The target is the eukaryotic protein uS9A, a component of the small ribosomal subunit.

Target sequence: MQSVQCFGKKGNATAVAHCKVGKGLIKVNGAPLSLVQPEILRMKVYEPILVAGADKFAGVDIRVRVSGGGHVSQIYAIRQAISKAIVAYYQKFVDEHSKAELKKALITYDRTLLVADPRRMEPKKFGGHGARARQQKSYR

The starting design is a helical minibinder of 65 residues: PSPKERMFRIASEIIDRMAEAIDSGKLTEERAHELIGELKDALDEGDEENFEIVIEKIEEAIENQ

Here is the predicted structure of the unmutated complex.
């Protein structure tokens, strides 16, 4: 059976994703992603699917087990586990060109989907609300 | 982009900052859960003024001890 296993982490939360050939099913701790509450956090978990394209996930089933941390940290661990799992699946069982295109799309959108230490949380292109207001205060 | 779409983008960015604040110990998971509830209510209403008030409240929570 064609399958991969990947880990996502945020703070004390750890998510383990098992990705295998399937019909587009994605579950977290036995429940479908649509049950994640509230909507804004559900959208954070959906981001890898929306960015990569739902067609990239149509041929796989992904099951995630998450533990540790709190709800917010678990959401971030889950999204990383899913992102890593689909990239690994494509690298191992599809082809390198499709994997590279998928990986590039995910990193371009948000590097934290694949990397745990994103020093670019505030892109320099912001001239408005977040970037300039933040830069007036001391960095830590 | 519509005002609602803009508010969702800002909300997504502030949640990223809340997640980092949790990692650095500036914000508890319990407090973050409460603030996300307020953010949800503001987004559901679509009220730009109330949304800005909630964003400021979250920013203060991240900066407070």
């Amino acid at each position: 059976m064609q399958s991969v296993q990947c880990f996502g982490k945020k703070g004390n939360a750890t998510a383990v994703a098992h990705c295998k050939v399937g019909k587009g099913l994605i579950k977290v701790n036995g429940a479908p992603l649509s049950l994640v509450q509230p909507e804004i956090l559900r959208m954070k978990v959906y981001e890898p699917i929306l960015v990569a394209g739902a067609d990239k996930f149509a041929g796989v089933d992904i099951r995630v087990r998450v533990s540790g941390g709190g709800h917010v940290s678990q959401i971030y661990a889950i999204r990383q586990a899913i992102s890593k799992a689909i990239v690994a699946y494509y690298q191992k069982f599809v082809d390198e060109h499709s994997k590279a295109e998928l990986k590039k799309a995910l990193i371009t959108y948000d590097r934290t989907l694949l990397v745990a230490d994103p020093r670019r949380m505030e892109p320099k292109k912001f001239g408005g609300h977040g970037a300039r207001a933040r830069q007036q205060k001391s960095y830590r | 982009p519509s005002p609602k779409e803009r508010m969702f983008r800002i909300a997504s960015e502030i949640i990223d900052r809340m997640a980092e604040a949790i990692d650095s110990g500036k914000l508890t998971e319990e407090r973050a859960h409460e603030l996300i509830g307020e953010l949800k209510d503001a987004l559901d209403e679509g009220d730009e003024e109330n949304f800005e008030i909630v964003i400021e409240k979250i920013e203060e929570a991240i900066e407070n001890q």

The site on the target includes a helical stretch around Ile40 and Lys44, a glycine-rich loop leading into the helix that carries Val72 and Tyr76, and Lys10 on a strand. All structures and binding changes described here are computational predictions, not measurements. The starting design serves as the first lead.

## Mutant 1: R17K and E29Y

Binder Arg17 only grazes target Gly130, while binder Glu29 hydrogen-bonds to the target's Ser73 and Gly70 backbone. The R17K/E29Y mutant is predicted to bind far less tightly than the current lead. No reliable pose emerges. Losing the Glu29 bonds is the likelier cause, although the two mutations are not separated.

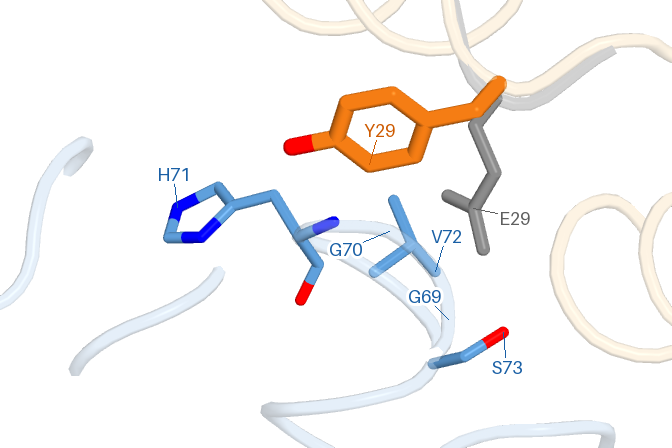
E29Y overlaid on the earlier pose beside target Gly69 to Ser73, with the old side chain gray, the new one orange and target residues blue. The close-ups each come from a single predicted structure, whose polar contacts are dashed; the discussion ignores those that don't recur across predictions.

## Mutant 2: E29D

This mutation shortens the binder glutamate that contacts target Gly70 and Ser73. Predicted binding improves, and the mutant becomes the current lead. In a shifted pose, Asp29 hydrogen-bonds to the target backbone from Gly70 through Ser73 and to the Ser73 side chain. A target helix begins here, and the shorter acid probably sits better against its exposed backbone amides.

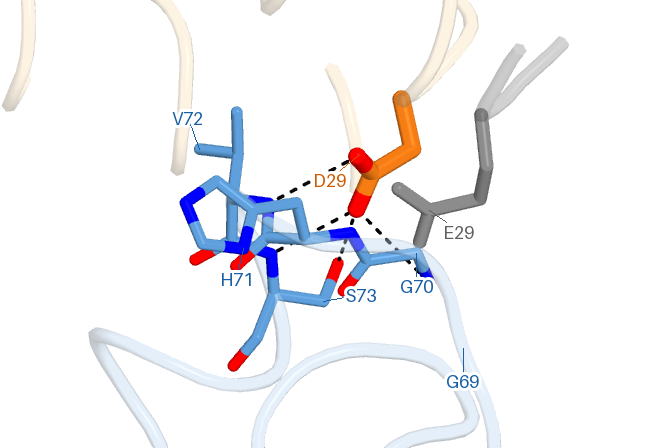
E29D beside target Gly69 to Ser73.

## Mutant 3: A11M and N64V

Neither Ala11 nor Asn64 of the current lead holds a steady target contact. With A11M and N64V, modelled binding gets much worse. Met11 rests against target Ile40, Val64 stays clear, and the pose shifts. The larger methionine may crowd the interface, but the contacts do not establish this.

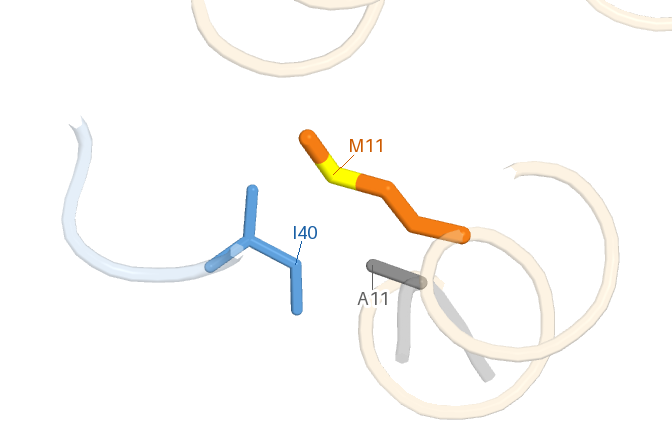
A11M beside target Ile40.

## Mutant 4: S24A and I36V

Binder Ser24 has no stable partner, whereas binder Ile36 lies against target Leu41 and Val72. Together the mutations make predicted binding stronger, and both are carried forward. Val36 meets target Pro38 and Leu41, and binder Ala11, Ile15 and Ala32 gain contacts with target Ile40, Leu41 and Val72, respectively. The smaller valine may let the helices settle closer, offsetting the loss of some Asp29 bonds to the target backbone. Ala24 makes no contact but could also contribute.

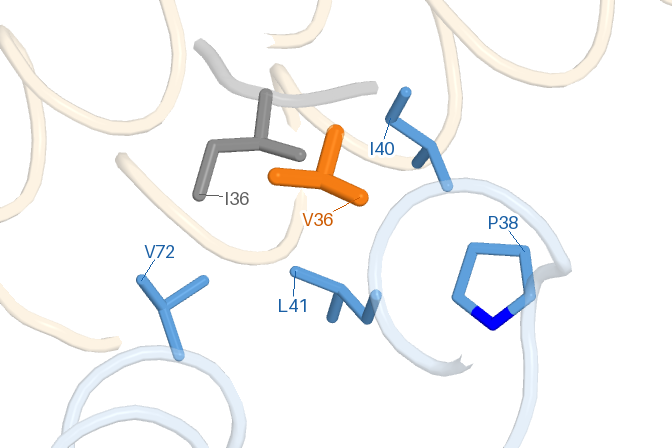
I36V among target Pro38, Ile40, Leu41 and Val72.

## Mutant 5: F8E and D16I

Binder Phe8 covers target Glu39, Ile40 and Met43, while binder Asp16 forms a salt bridge with target Lys44 and hydrogen-bonds to target Tyr76. The pair of mutations is expected to weaken the interaction greatly. The binder has no dependable placement, plausibly because a charge replaces a packing ring and a hydrocarbon replaces a polar anchor.

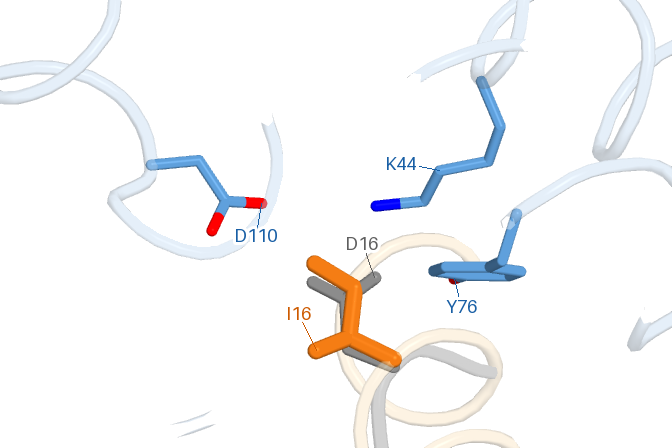
D16I overlaid on the earlier pose near target Lys44, Tyr76 and Asp110.

## Mutant 6: F8N and I10W

These mutations replace binder Phe8, on the patch around target Ile40, and binder Ile10, which has no steady contact. The mutant is predicted to bind far less tightly than the current lead. Neither new residue engages the target, and the pose shifts. Asparagine is probably too small and polar for the patch, though Trp10 may share responsibility.

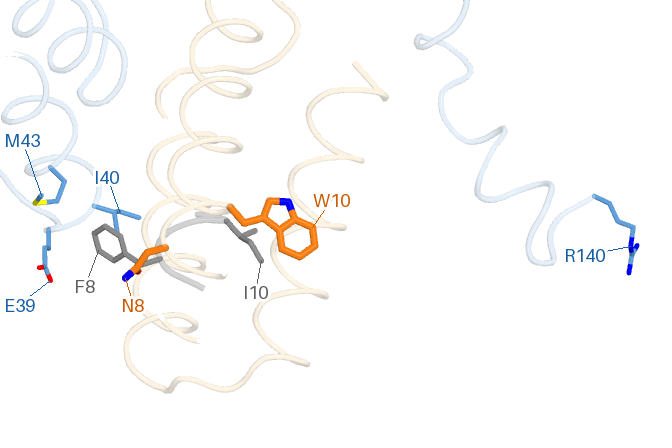
F8N and I10W with target Glu39, Ile40, Met43 and Arg140.

## Mutant 7: F8H

Here only the binder phenylalanine lying over target Glu39, Ile40 and Met43 changes. Computed binding is weakened relative to the current lead. His8 merely brushes target Ile40 in a shifted pose, suggesting that the patch needs a large nonpolar surface that a smaller, polar ring cannot supply.

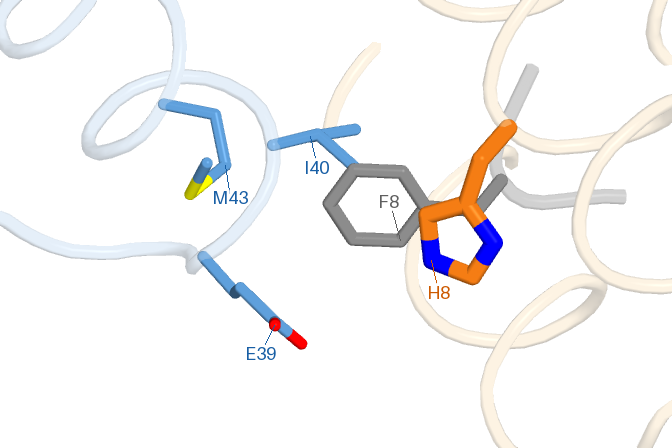
F8H beside target Glu39, Ile40 and Met43.

## Mutant 8: D23E and D29W

Binder Asp23 pairs with target Lys10 and bonds to the target's Gly11 backbone, while binder Asp29 engages target Gly69, Gly70 and Ser73. With D23E and D29W, predicted binding gets much worse. The binder adopts a different pose, with Glu23 on target Val72 and Trp29 against target Pro38, Ile40, His71 and Val72. This packing apparently cannot replace the polar anchors.

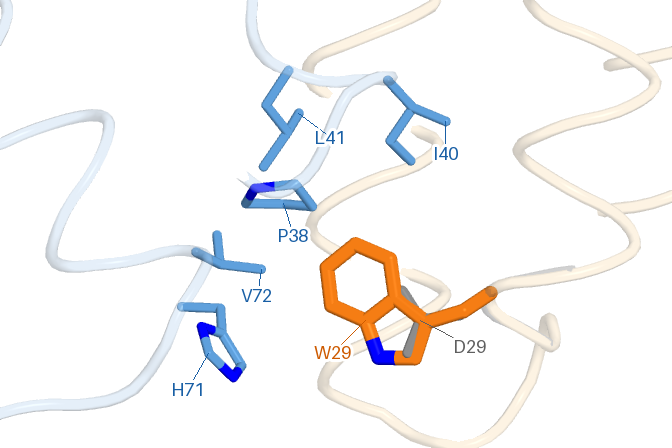
D29W, with the old binder overlaid on the new pose, near target Pro38, Ile40, Leu41, His71 and Val72.

## Mutant 9: D23S and D29L

The same binder aspartates, which hold target Lys10 and the glycine-rich loop, become serine and leucine. This makes modelled binding far weaker. No convincing pose is found, probably because serine cannot form a salt bridge and the leucine side chain cannot accept hydrogen bonds.

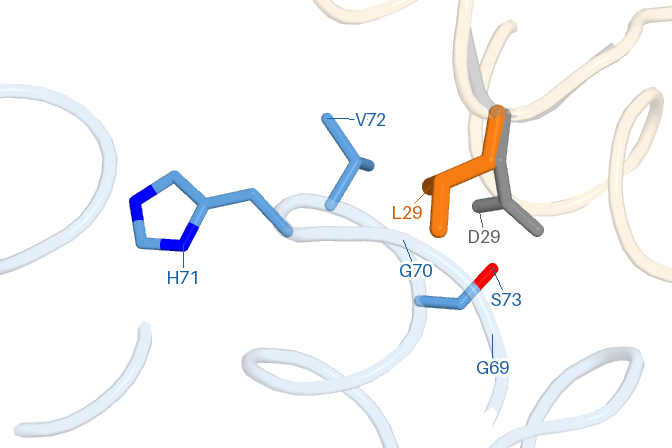
D29L overlaid on the earlier pose beside target Gly69 to Ser73.

## Mutant 10: E52D

Glu52, on the binder's third helix, only skims target Tyr139 and Arg140. E52D is expected to leave the interaction essentially alone. The pose shifts and Asp52 has no steady contact, consistent with a position outside the main interface. The mutation is not kept.

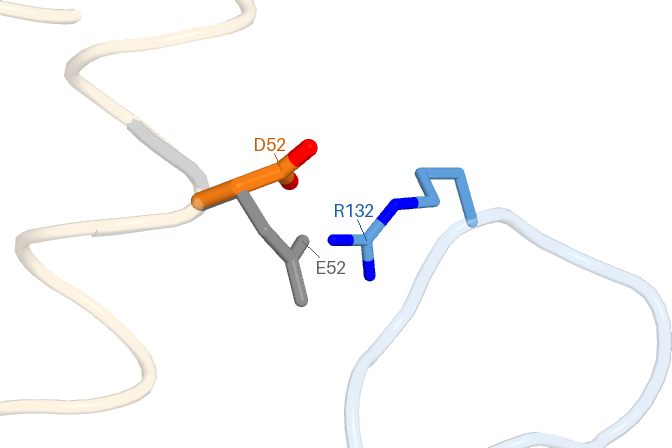
E52D, with the old binder overlaid on the new pose, and target Arg132.

## Mutant 11: E59W and E60A

Binder Glu59 lightly touches target Tyr139, and binder Glu60 has no stable partner. The mutant is predicted to bind about as tightly as the current lead, which stays in place. Trp59 lies against target Arg132 and hydrogen-bonds to target Gln135, but these contacts outside the main site appear to add little.

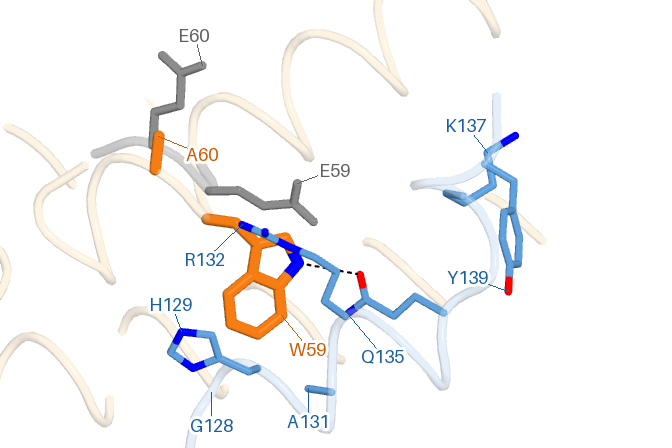
E59W and E60A with target residues including Arg132, Gln135 and Tyr139.

## Mutant 12: H33Y

Binder His33 rests against target His71. Computed binding is essentially unchanged by H33Y, which is not carried forward. Tyr33 reaches target Leu41, His71 and Val72 as the pose shifts, so broader contact at this position does not seem to be an advantage in itself.

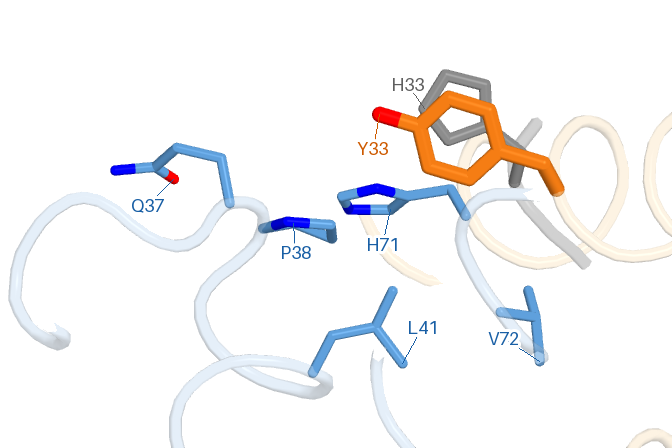
H33Y among target Gln37, Pro38, Leu41, His71 and Val72.

## Mutant 13: I15V and H33Q

Binder Ile15 contacts target Ile40, Leu41 and Tyr76, and binder His33 contacts target His71. With I15V and H33Q, predicted binding gets better, and both enter the current lead. Val15 retains packing with target Tyr76 and adds a backbone hydrogen bond to it, while Gln33 only grazes target His71 and Val72. The shifted pose brings binder Ala19 onto target Lys10 and binder Val36 onto target Val72. Better overall seating may explain the gain, which cannot be assigned to either mutation alone.

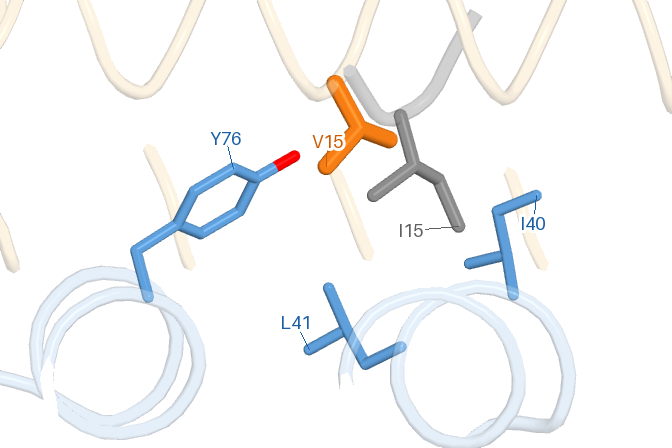
I15V beside target Ile40, Leu41 and Tyr76.

## Mutant 14: A19Y and D23S

Binder Ala19 sits against target Lys10 and Tyr76, and binder Asp23 forms a salt bridge with that lysine. The mutations make predicted binding far weaker. The complex has no trustworthy pose. Tyrosine may not fit the space alanine occupies, and serine gives up the charge pairing.

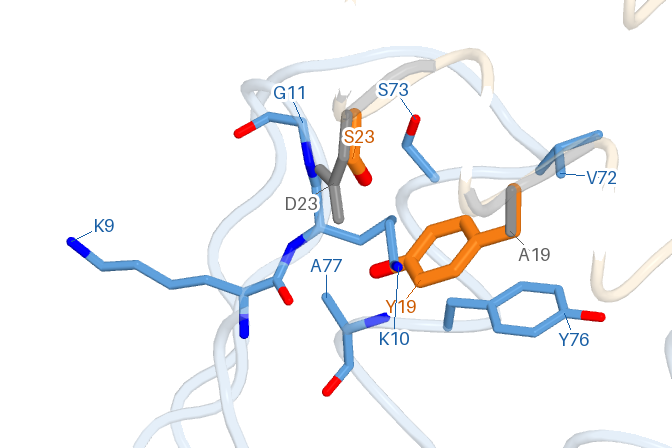
A19Y and D23S overlaid on the earlier pose near target Lys10, Gly11, Val72 and Tyr76.

## Mutant 15: E13S and D16Y

Binder Glu13 has no steady contact, while binder Asp16 links target Lys44 and Tyr76. These mutations are expected to weaken the interaction severely. No reliable pose results, as with the mutant containing D16I. Both cases point to a need for the aspartate's polar bonds, although neither changes it alone.

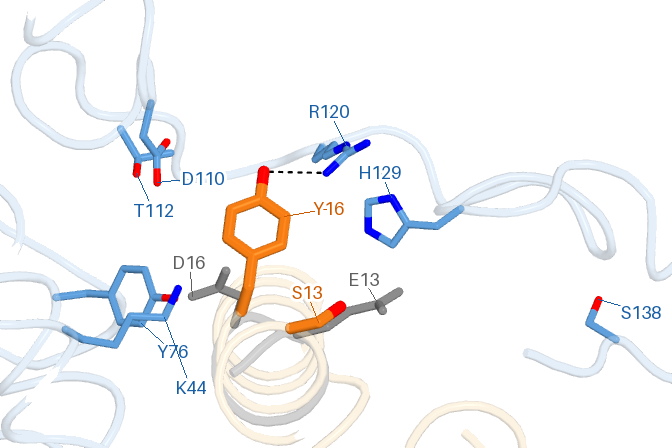
D16Y and E13S with target residues including Lys44, Tyr76 and Asp110.

## Mutant 16: D29N

Binder Asp29, at target Gly69, Gly70 and Ser73, becomes its neutral amide counterpart. The D29N mutant is predicted to bind far less tightly than the current lead. Asn29 still hydrogen-bonds to target Gly70 and Ser73, but the pose shifts and some packing elsewhere is lost. Because size hardly changes, the likely missing element is the negative charge, which suits the partially positive start of the target helix.

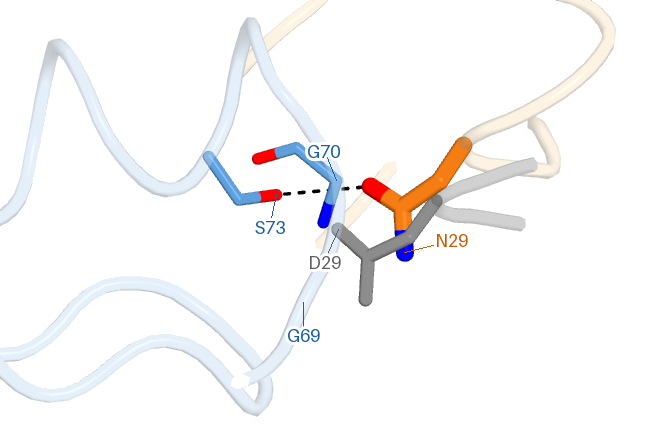
D29N beside target Gly69, Gly70 and Ser73.

## Mutant 17: I10Q and K40Y

Binder Ile10 makes no stable target contact, and binder Lys40 leans on target Pro38. With I10Q and K40Y, modelled binding gets much worse. No dependable pose is available to explain why. Tyrosine might crowd the proline, or glutamine might disturb the binder's own packing.

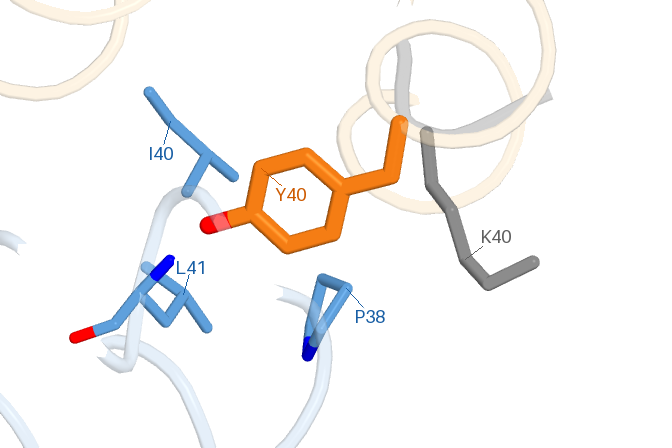
K40Y overlaid on the earlier pose near target Pro38, Ile40 and Leu41.

## Mutant 18: E20R and E59N

Binder Glu20 just brushes target Lys10, and binder Glu59 has no steady contact in the current lead. The mutations make little difference to predicted binding and are not kept. Arg20 only skims target Lys10 and Asp117, and Asn59 stays clear, suggesting that both positions are peripheral.

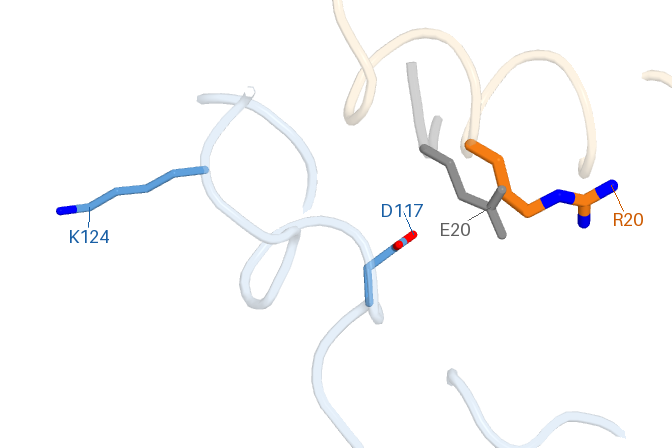
E20R with target Asp117 and Lys124.

## Mutant 19: D23E and V36A

Binder Asp23 holds target Lys10 and Gly11, while binder Val36 nestles against target Pro38, Leu41 and Val72. The pair of mutations is expected to weaken the interaction greatly. Glu23 still touches target Lys10 but loses the salt bridge and backbone hydrogen bond, and Ala36 has no steady contact. Glutamate is probably too long and alanine too short, though their shares of the loss are unknown.

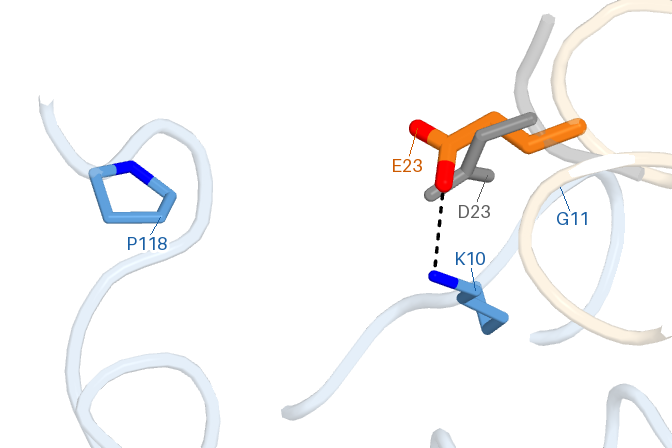
D23E with target Lys10, Gly11 and Pro118.

## Final design and interface requirements

The best design is mutant 13, which carries I15V, S24A, E29D, H33Q and I36V. It is predicted to bind far better than the starting design, and its interface is modelled with confidence.

Final sequence: PSPKERMFRIASEIVDRMAEAIDAGKLTDERAQELVGELKDALDEGDEENFEIVIEKIEEAIENQ

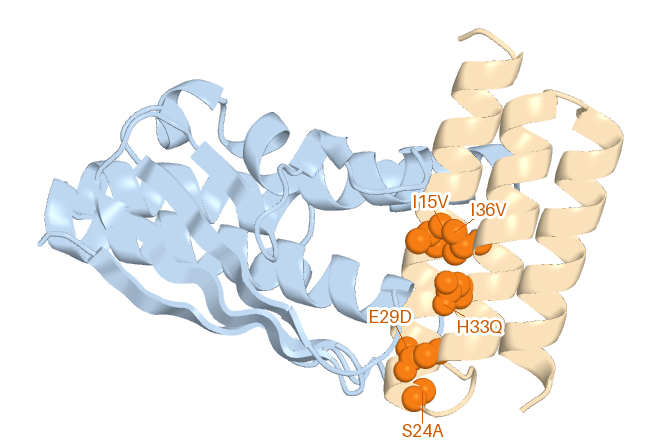
The final complex, with the target pale blue, the binder pale orange and side chains that differ from the start as orange spheres.

The predictions favor a binder whose first two helices present short acidic side chains around a nonpolar patch. Binder Asp29 has the clearest support, outperforming both glutamate and asparagine at target Gly70 and Ser73. Binder Asp16, facing target Lys44 and Tyr76, and binder Asp23, facing target Lys10 and Gly11, also appear important, although that evidence comes from double mutants.

For packing, the predictions favor phenylalanine at binder position 8, over target Ile40 and Met43, and compact residues elsewhere: binder Ala11, Val15, Ala19 and Val36, with binder Ile22 and Ala32 against target Val72. They argue against neutralizing or lengthening the aspartates, making position 8 polar and, less certainly, adding bulk at positions 11 and 19 or trimming position 36 to alanine. Extra aromatic contacts from binder position 33 or the third helix bring no evident predicted gain.